Single substitutions in a minibinder against an ABM domain-containing protein

The target was an ABM domain-containing protein from Pseudomonadota.

Target sequence: MPYVKIMATLLAKPGKAEELETLLFAMAPDCRMEPGNLRWDVWRDQAKADRYILDELYIDNAAAAAHRATPHFKNYLSRIHDLAERTAFVLDPVLVANKNG

Starting binder sequence: GDPPIVITEEIFRRIERTLESLRKSKYPNSAALYEANRAFARRAKDPEMRRKLARLFRKYDAHFARVAEEAERARR

The two are predicted to dock like this:
Amino acid sequence: MPYVKIMATLLAKPGKAEELETLLFAMAPDCRMEPGNLRWDVWRDQAKADRYILDELYIDNAAAAAHRATPHFKNYLSRIHDLAERTAFVLDPVLVANKNG
Amino acid sequence: GDPPIVITEEIFRRIERTLESLRKSKYPNSAALYEANRAFARRAKDPEMRRKLARLFRKYDAHFARVAEEAERARR
């Protein structure tokens, strides 16, 4: 079965970038300890310093669904919309050089 | 239940790191995450990998049994 990619864009609201980073840095270790999580990384747009990209990888849809049920994800959702404009994509591979399945 | 999965040696090593991180963690639900990781590992398609994972989890069972007991007492 192919891996599941989640990408999220987080455009920090004015004055909220530091608080956003604090939230993301605090939850990253918890996300990385989830069953079937293969990656949970935070990237920043070189051209727009207040835009962050989450790069997440899960072994399958069940692992991605379990991520969304965790207390730390629910805490994140409860806070994120006050900190950033969020758009998230749950993605299938189309052409990925390093697939396992 | 969820379908069987291929757990590669790379994913096995990630599970190893995860269990050690959980053991060291102050995360309040670390015992619940431990059991979730065990359930995930039991989905391994290859019987040899399933046995290898079972051996790995046995190294942590006593620790997380204690963590789970402590968490239950705290809820009283």

All structures and effects on binding described here were computed predictions, not laboratory measurements.

Step 1 made the substitution R14→H in binder helix 1, where the arginine had hydrogen-bonded to target N37, including its backbone, and rested against N37 and L38. Once it was made, the binder was predicted to grip the target far more loosely than the running best, then the starting design. H14 kept the backbone bond and the L38 contact but lost the other N37 contacts, probably for lack of reach.

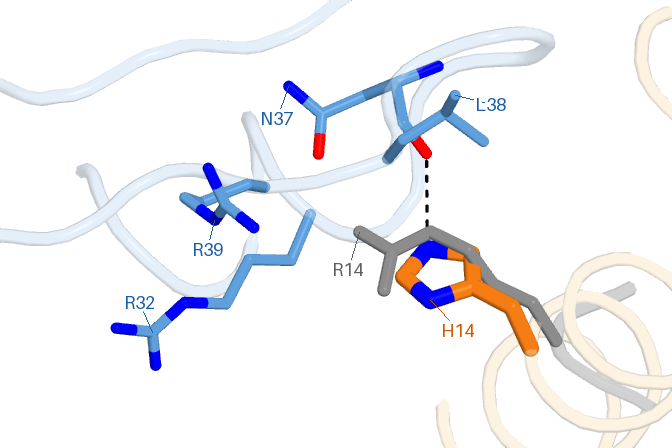
Binder R14→H, with the old side chain in gray, the new one in orange and target R32, N37, L38 and R39 in blue. The close-ups each come from a single predicted structure, whose polar contacts are dashed; the description keeps to bonds found in a majority of the models.

Step 2 introduced S21→L in helix 1, where the serine had touched target M33. The variant was predicted to bind much worse. L21 only grazed M33, and binder S25 lost its contact with that residue, suggesting that leucine was too bulky to fit.

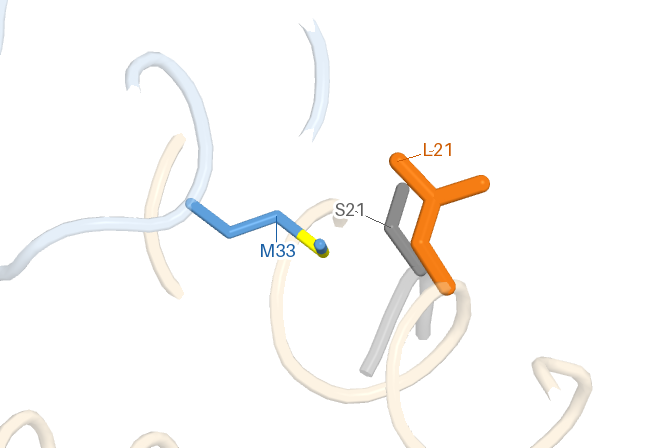
Binder S21→L beside target M33.

Step 3 tested F40→V in helix 2, where the ring had lain against target P35, G36 and I59. Carrying valine, the binder formed a modelled interaction far weaker than that of the running best. It could not be placed reliably on the target, perhaps because valine was too short to cover this nonpolar patch.

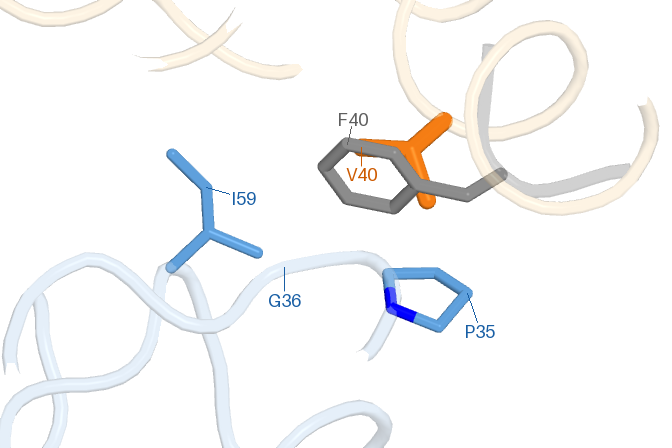
Binder F40→V with target P35, G36 and I59.

In step 4, F40→S replaced the same ring over target P35, G36 and I59. With this change, the binder was expected to hold the target much more loosely than the running best did. No dependable binding geometry emerged. A small, polar serine presumably buried little of the patch.

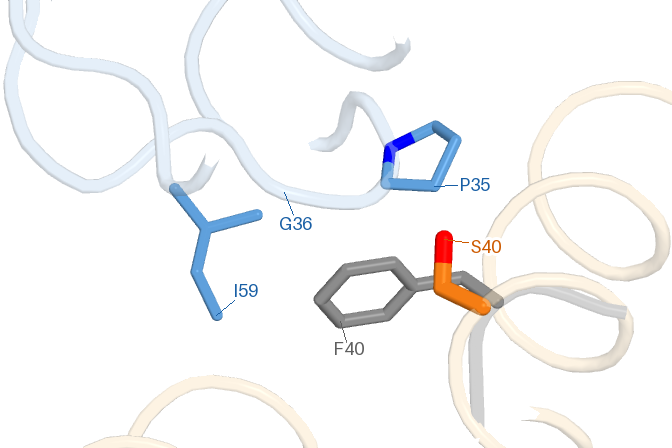
Binder F40→S laid onto the earlier design's pose, with target P35, G36 and I59.

Step 5 tried F40→T, again at the contact with target P35, G36 and I59. This variant was computed to bind far worse, and its placement was uncertain. Both polar and nonpolar replacements had now fared badly, which pointed to a need for the ring's size or flat shape.

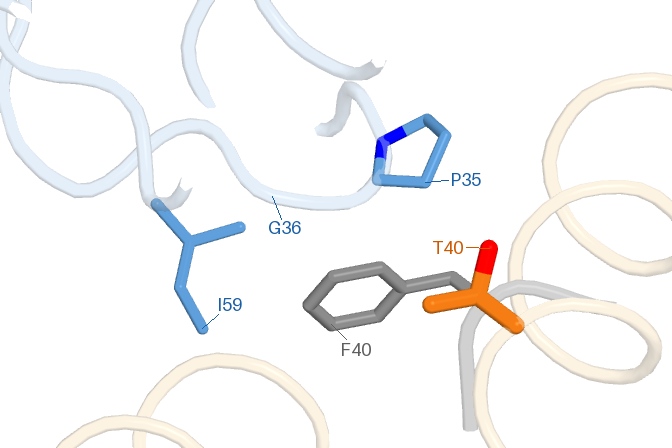
Binder F40→T laid onto the earlier design's pose, with target P35, G36 and I59.

Step 6 made S21→A at the serine adjoining target M33. Carrying alanine, the binder formed a predicted interaction that roughly matched that of the running best, and the substitution was not kept. A21 still touched M33, so small size seemed to matter more here than the hydroxyl group.

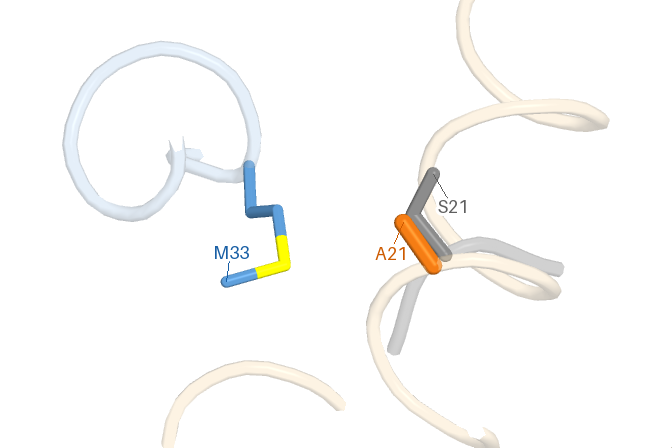
Binder S21→A beside target M33.

Step 7 placed I5→R in the binder's N-terminal loop, where the isoleucine had leaned on target I59. Once it was made, the modelled grip was far looser than that of the running best. The bound arrangement was unresolved, but a charged side chain was probably a poor partner for the hydrophobic I59.

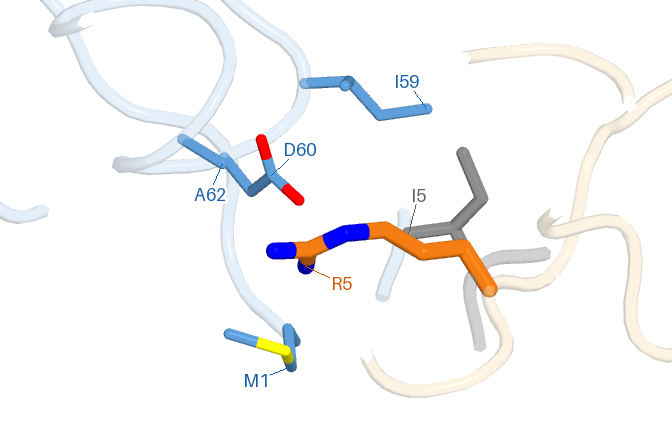
Binder I5→R laid onto the earlier design's pose, with target M1, I59, D60 and A62.

In step 8, R14→Y replaced the arginine that bonded to target N37 and touched L38. The variant was predicted to bind much worse and had no well-defined position on the target. A rigid ring likely could not reproduce the hydrogen bonds of the flexible arginine, with its several donor groups.

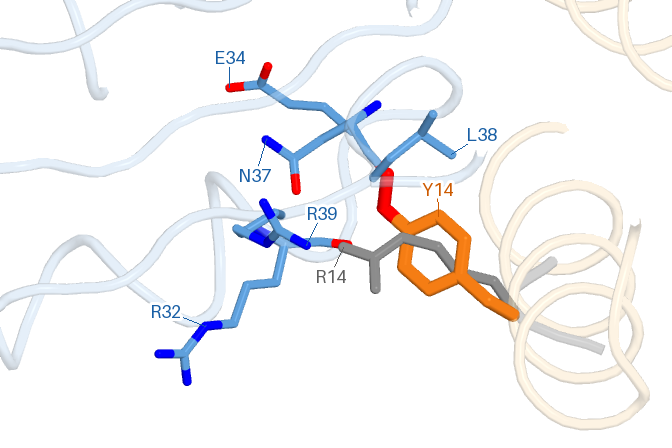
Binder R14→Y with target R32, E34, N37, L38 and R39.

Step 9 introduced N29→V in the loop between binder helices 1 and 2, where the asparagine had only brushed target P71. Carrying valine, the binder formed a computed interaction far weaker than that of the running best, with no reliable placement. So faint a contact did not explain the result; a branched valine may have disturbed the loop's shape.

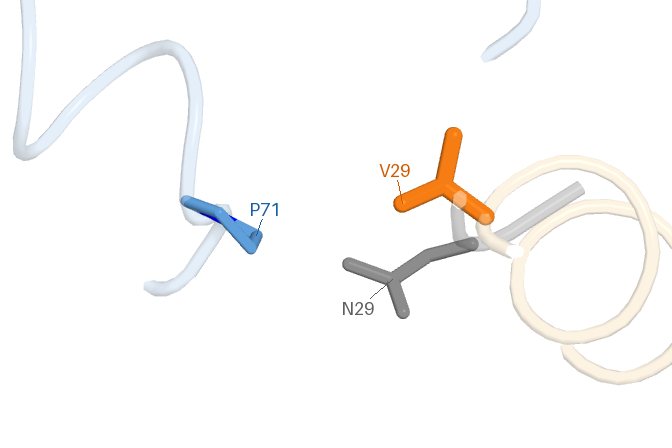
Binder N29→V laid onto the earlier design's pose, with target P71.

Step 10 tested R14→M at the contact with target N37 and L38. With methionine in place, the binder was expected to grip more loosely than the running best did. It sat differently on the target, with M14 against P35, G36, A62 and A63. Methionine's side chain could not donate hydrogen bonds, although the new packing may have partly compensated.

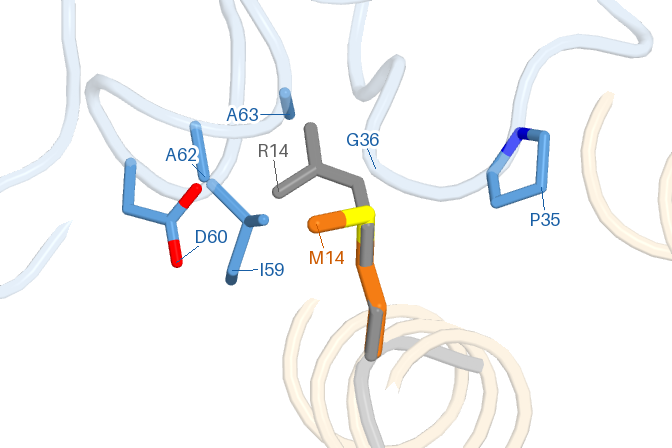
Binder R14→M, with the old binder laid onto the new pose, near target P35, G36, A62 and A63.

Step 11 made N37→I in helix 2, where the binder's own N37 had hydrogen-bonded to the backbone of target M33 and touched P35. The variant was modelled as binding far worse, and no trustworthy complex was obtained. Isoleucine had no side-chain amide and would probably have left the target's backbone group without a partner.

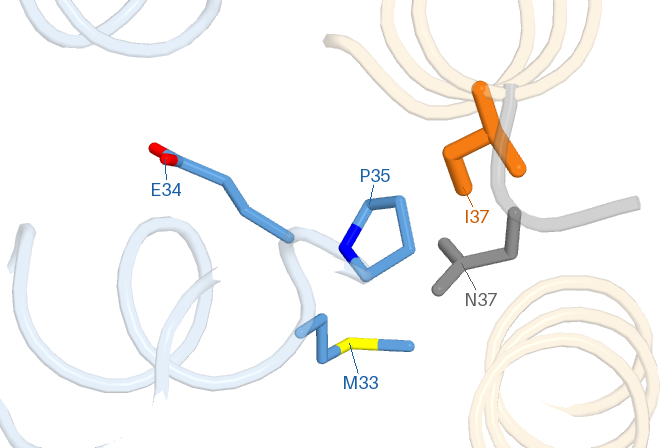
Binder N37→I with target M33, E34 and P35.

Step 12 introduced Y27→R in the loop after helix 1, where the tyrosine had rested on target D30 and hydrogen-bonded to H72. Carrying arginine, the binder formed a predicted interaction stronger than that of the running best, and the substitution was carried forward. R27 made a salt bridge with target D30, lay against P29 and D30, and bonded to the backbone of A26. Binder N29 gained a hydrogen bond to target D30 and binder L33 reached target E34, while binder S25 left M33. Pairing a positive charge with the D30 carboxylate probably outweighed the lost H72 bond.

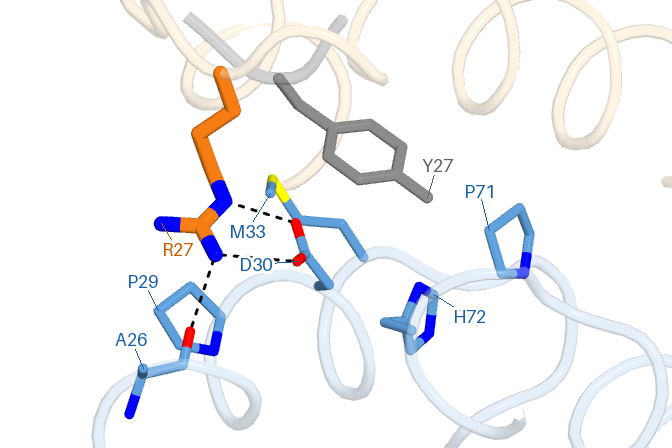
Binder Y27→R with target A26, P29, D30 and H72.

Step 13 added E10→H in helix 1 of the new running best, where the glutamate had made only glancing contact with target N100. Once it was made, the binder was predicted to hold the target more loosely. H10 had no persistent partner on the target, and the contacts offered no clear explanation.

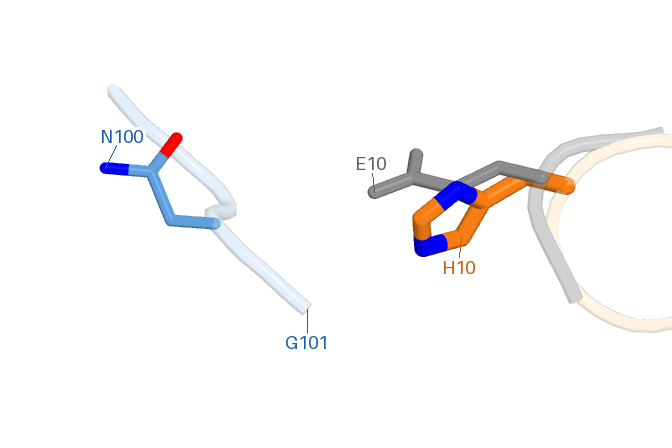
Binder E10→H with target N100 and G101.

Step 14 tested I11→Q in helix 1, where the isoleucine had nestled against target L38 and I59. The variant was computed to bind much worse, and its position on the target was doubtful. A polar amide was presumably ill suited to these hydrophobic neighbors.

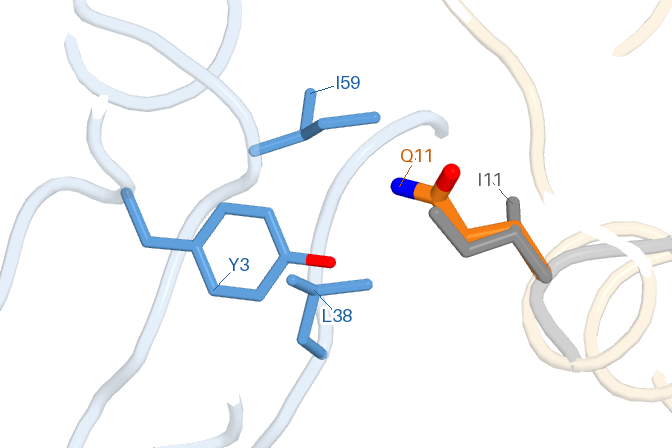
Binder I11→Q laid onto the earlier design's pose, with target Y3, L38 and I59.

In step 15, N29→D replaced the loop asparagine that now hydrogen-bonded to target D30. Carrying aspartate, the binder formed a modelled interaction weaker than that of the running best. D29 made no lasting target contact, and binder D2, R27 and L33 lost their respective contacts with target A62, A26 and M33. Exchanging a hydrogen-bond donor for a negative charge likely caused repulsion from D30.

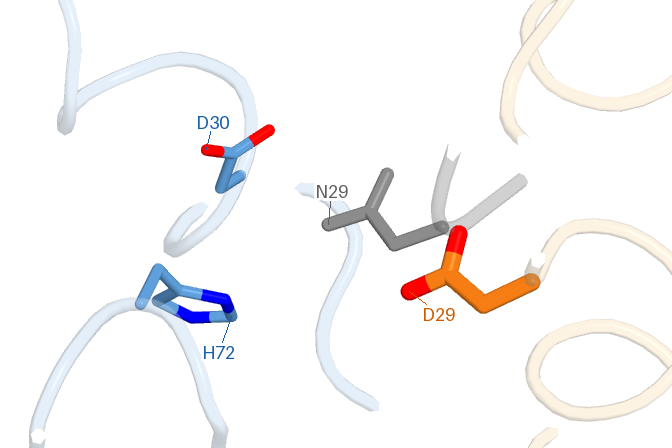
Binder N29→D with target D30 and H72.

Step 16 made A36→L in helix 2, where the alanine had touched target P35. With leucine in place, the binder was predicted to grip more tightly than the running best did, and the substitution was kept. L36 covered both E34 and P35 of the target. Binder R14 gained a bond to the backbone of target R32, while binder R27 and A32 reached target M33 and P71, respectively. Binder R14, R27 and L33 lost their respective contacts with target L38, A26 and E34. The larger side chain probably filled spare room, though these accompanying shifts may also have contributed.

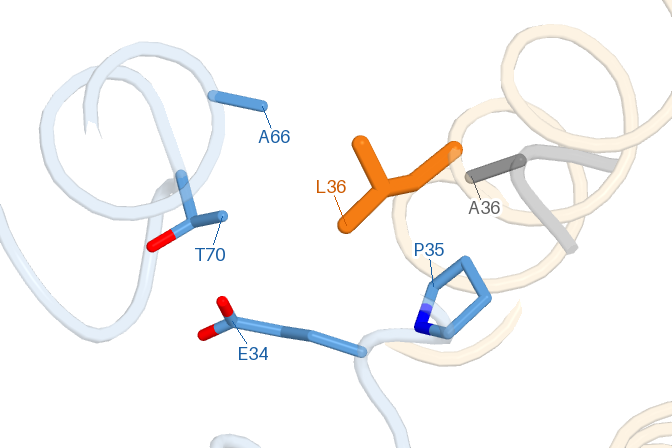
Binder A36→L with target E34, P35, A66 and T70.

The best design overall carried Y27→R and A36→L. It was predicted to bind far better than the starting design, and its interface was modelled with confidence.

Final binder sequence: GDPPIVITEEIFRRIERTLESLRKSKRPNSAALYELNRAFARRAKDPEMRRKLARLFRKYDAHFARVAEEAERARR

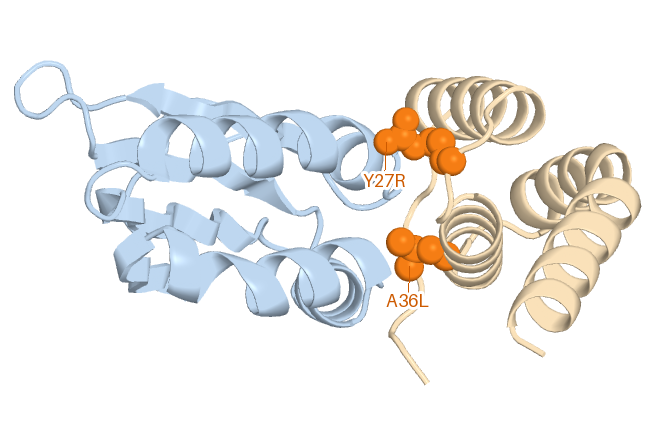
The final complex, with the target in pale blue, the binder in pale orange and the side chains changed by Y27→R and A36→L as orange spheres.

Taken together, the predictions favored a binder that covered the target's D30 to L38 stretch and nearby I59. They favored sizeable hydrophobic side chains: F40 over target P35, G36 and I59, L36 over E34 and P35, and isoleucines at binder positions 5 and 11. The preferred polar residues were binder R14 and N37, which bonded to the target backbone, and a positive R27 with a neutral donor, N29, facing target D30. In the final model, binder T18, L22 and L33 also met target M33, and binder R43 formed a salt bridge with target D60, but these positions were not varied.

The predictions disfavored bulk at binder position 21, where serine or alanine sufficed, small residues at 40, and charged or polar ones at 5 and 11. They also argued against replacing binder R14 or N37, against valine or a negative charge at 29 and, for unclear reasons, against histidine at 10.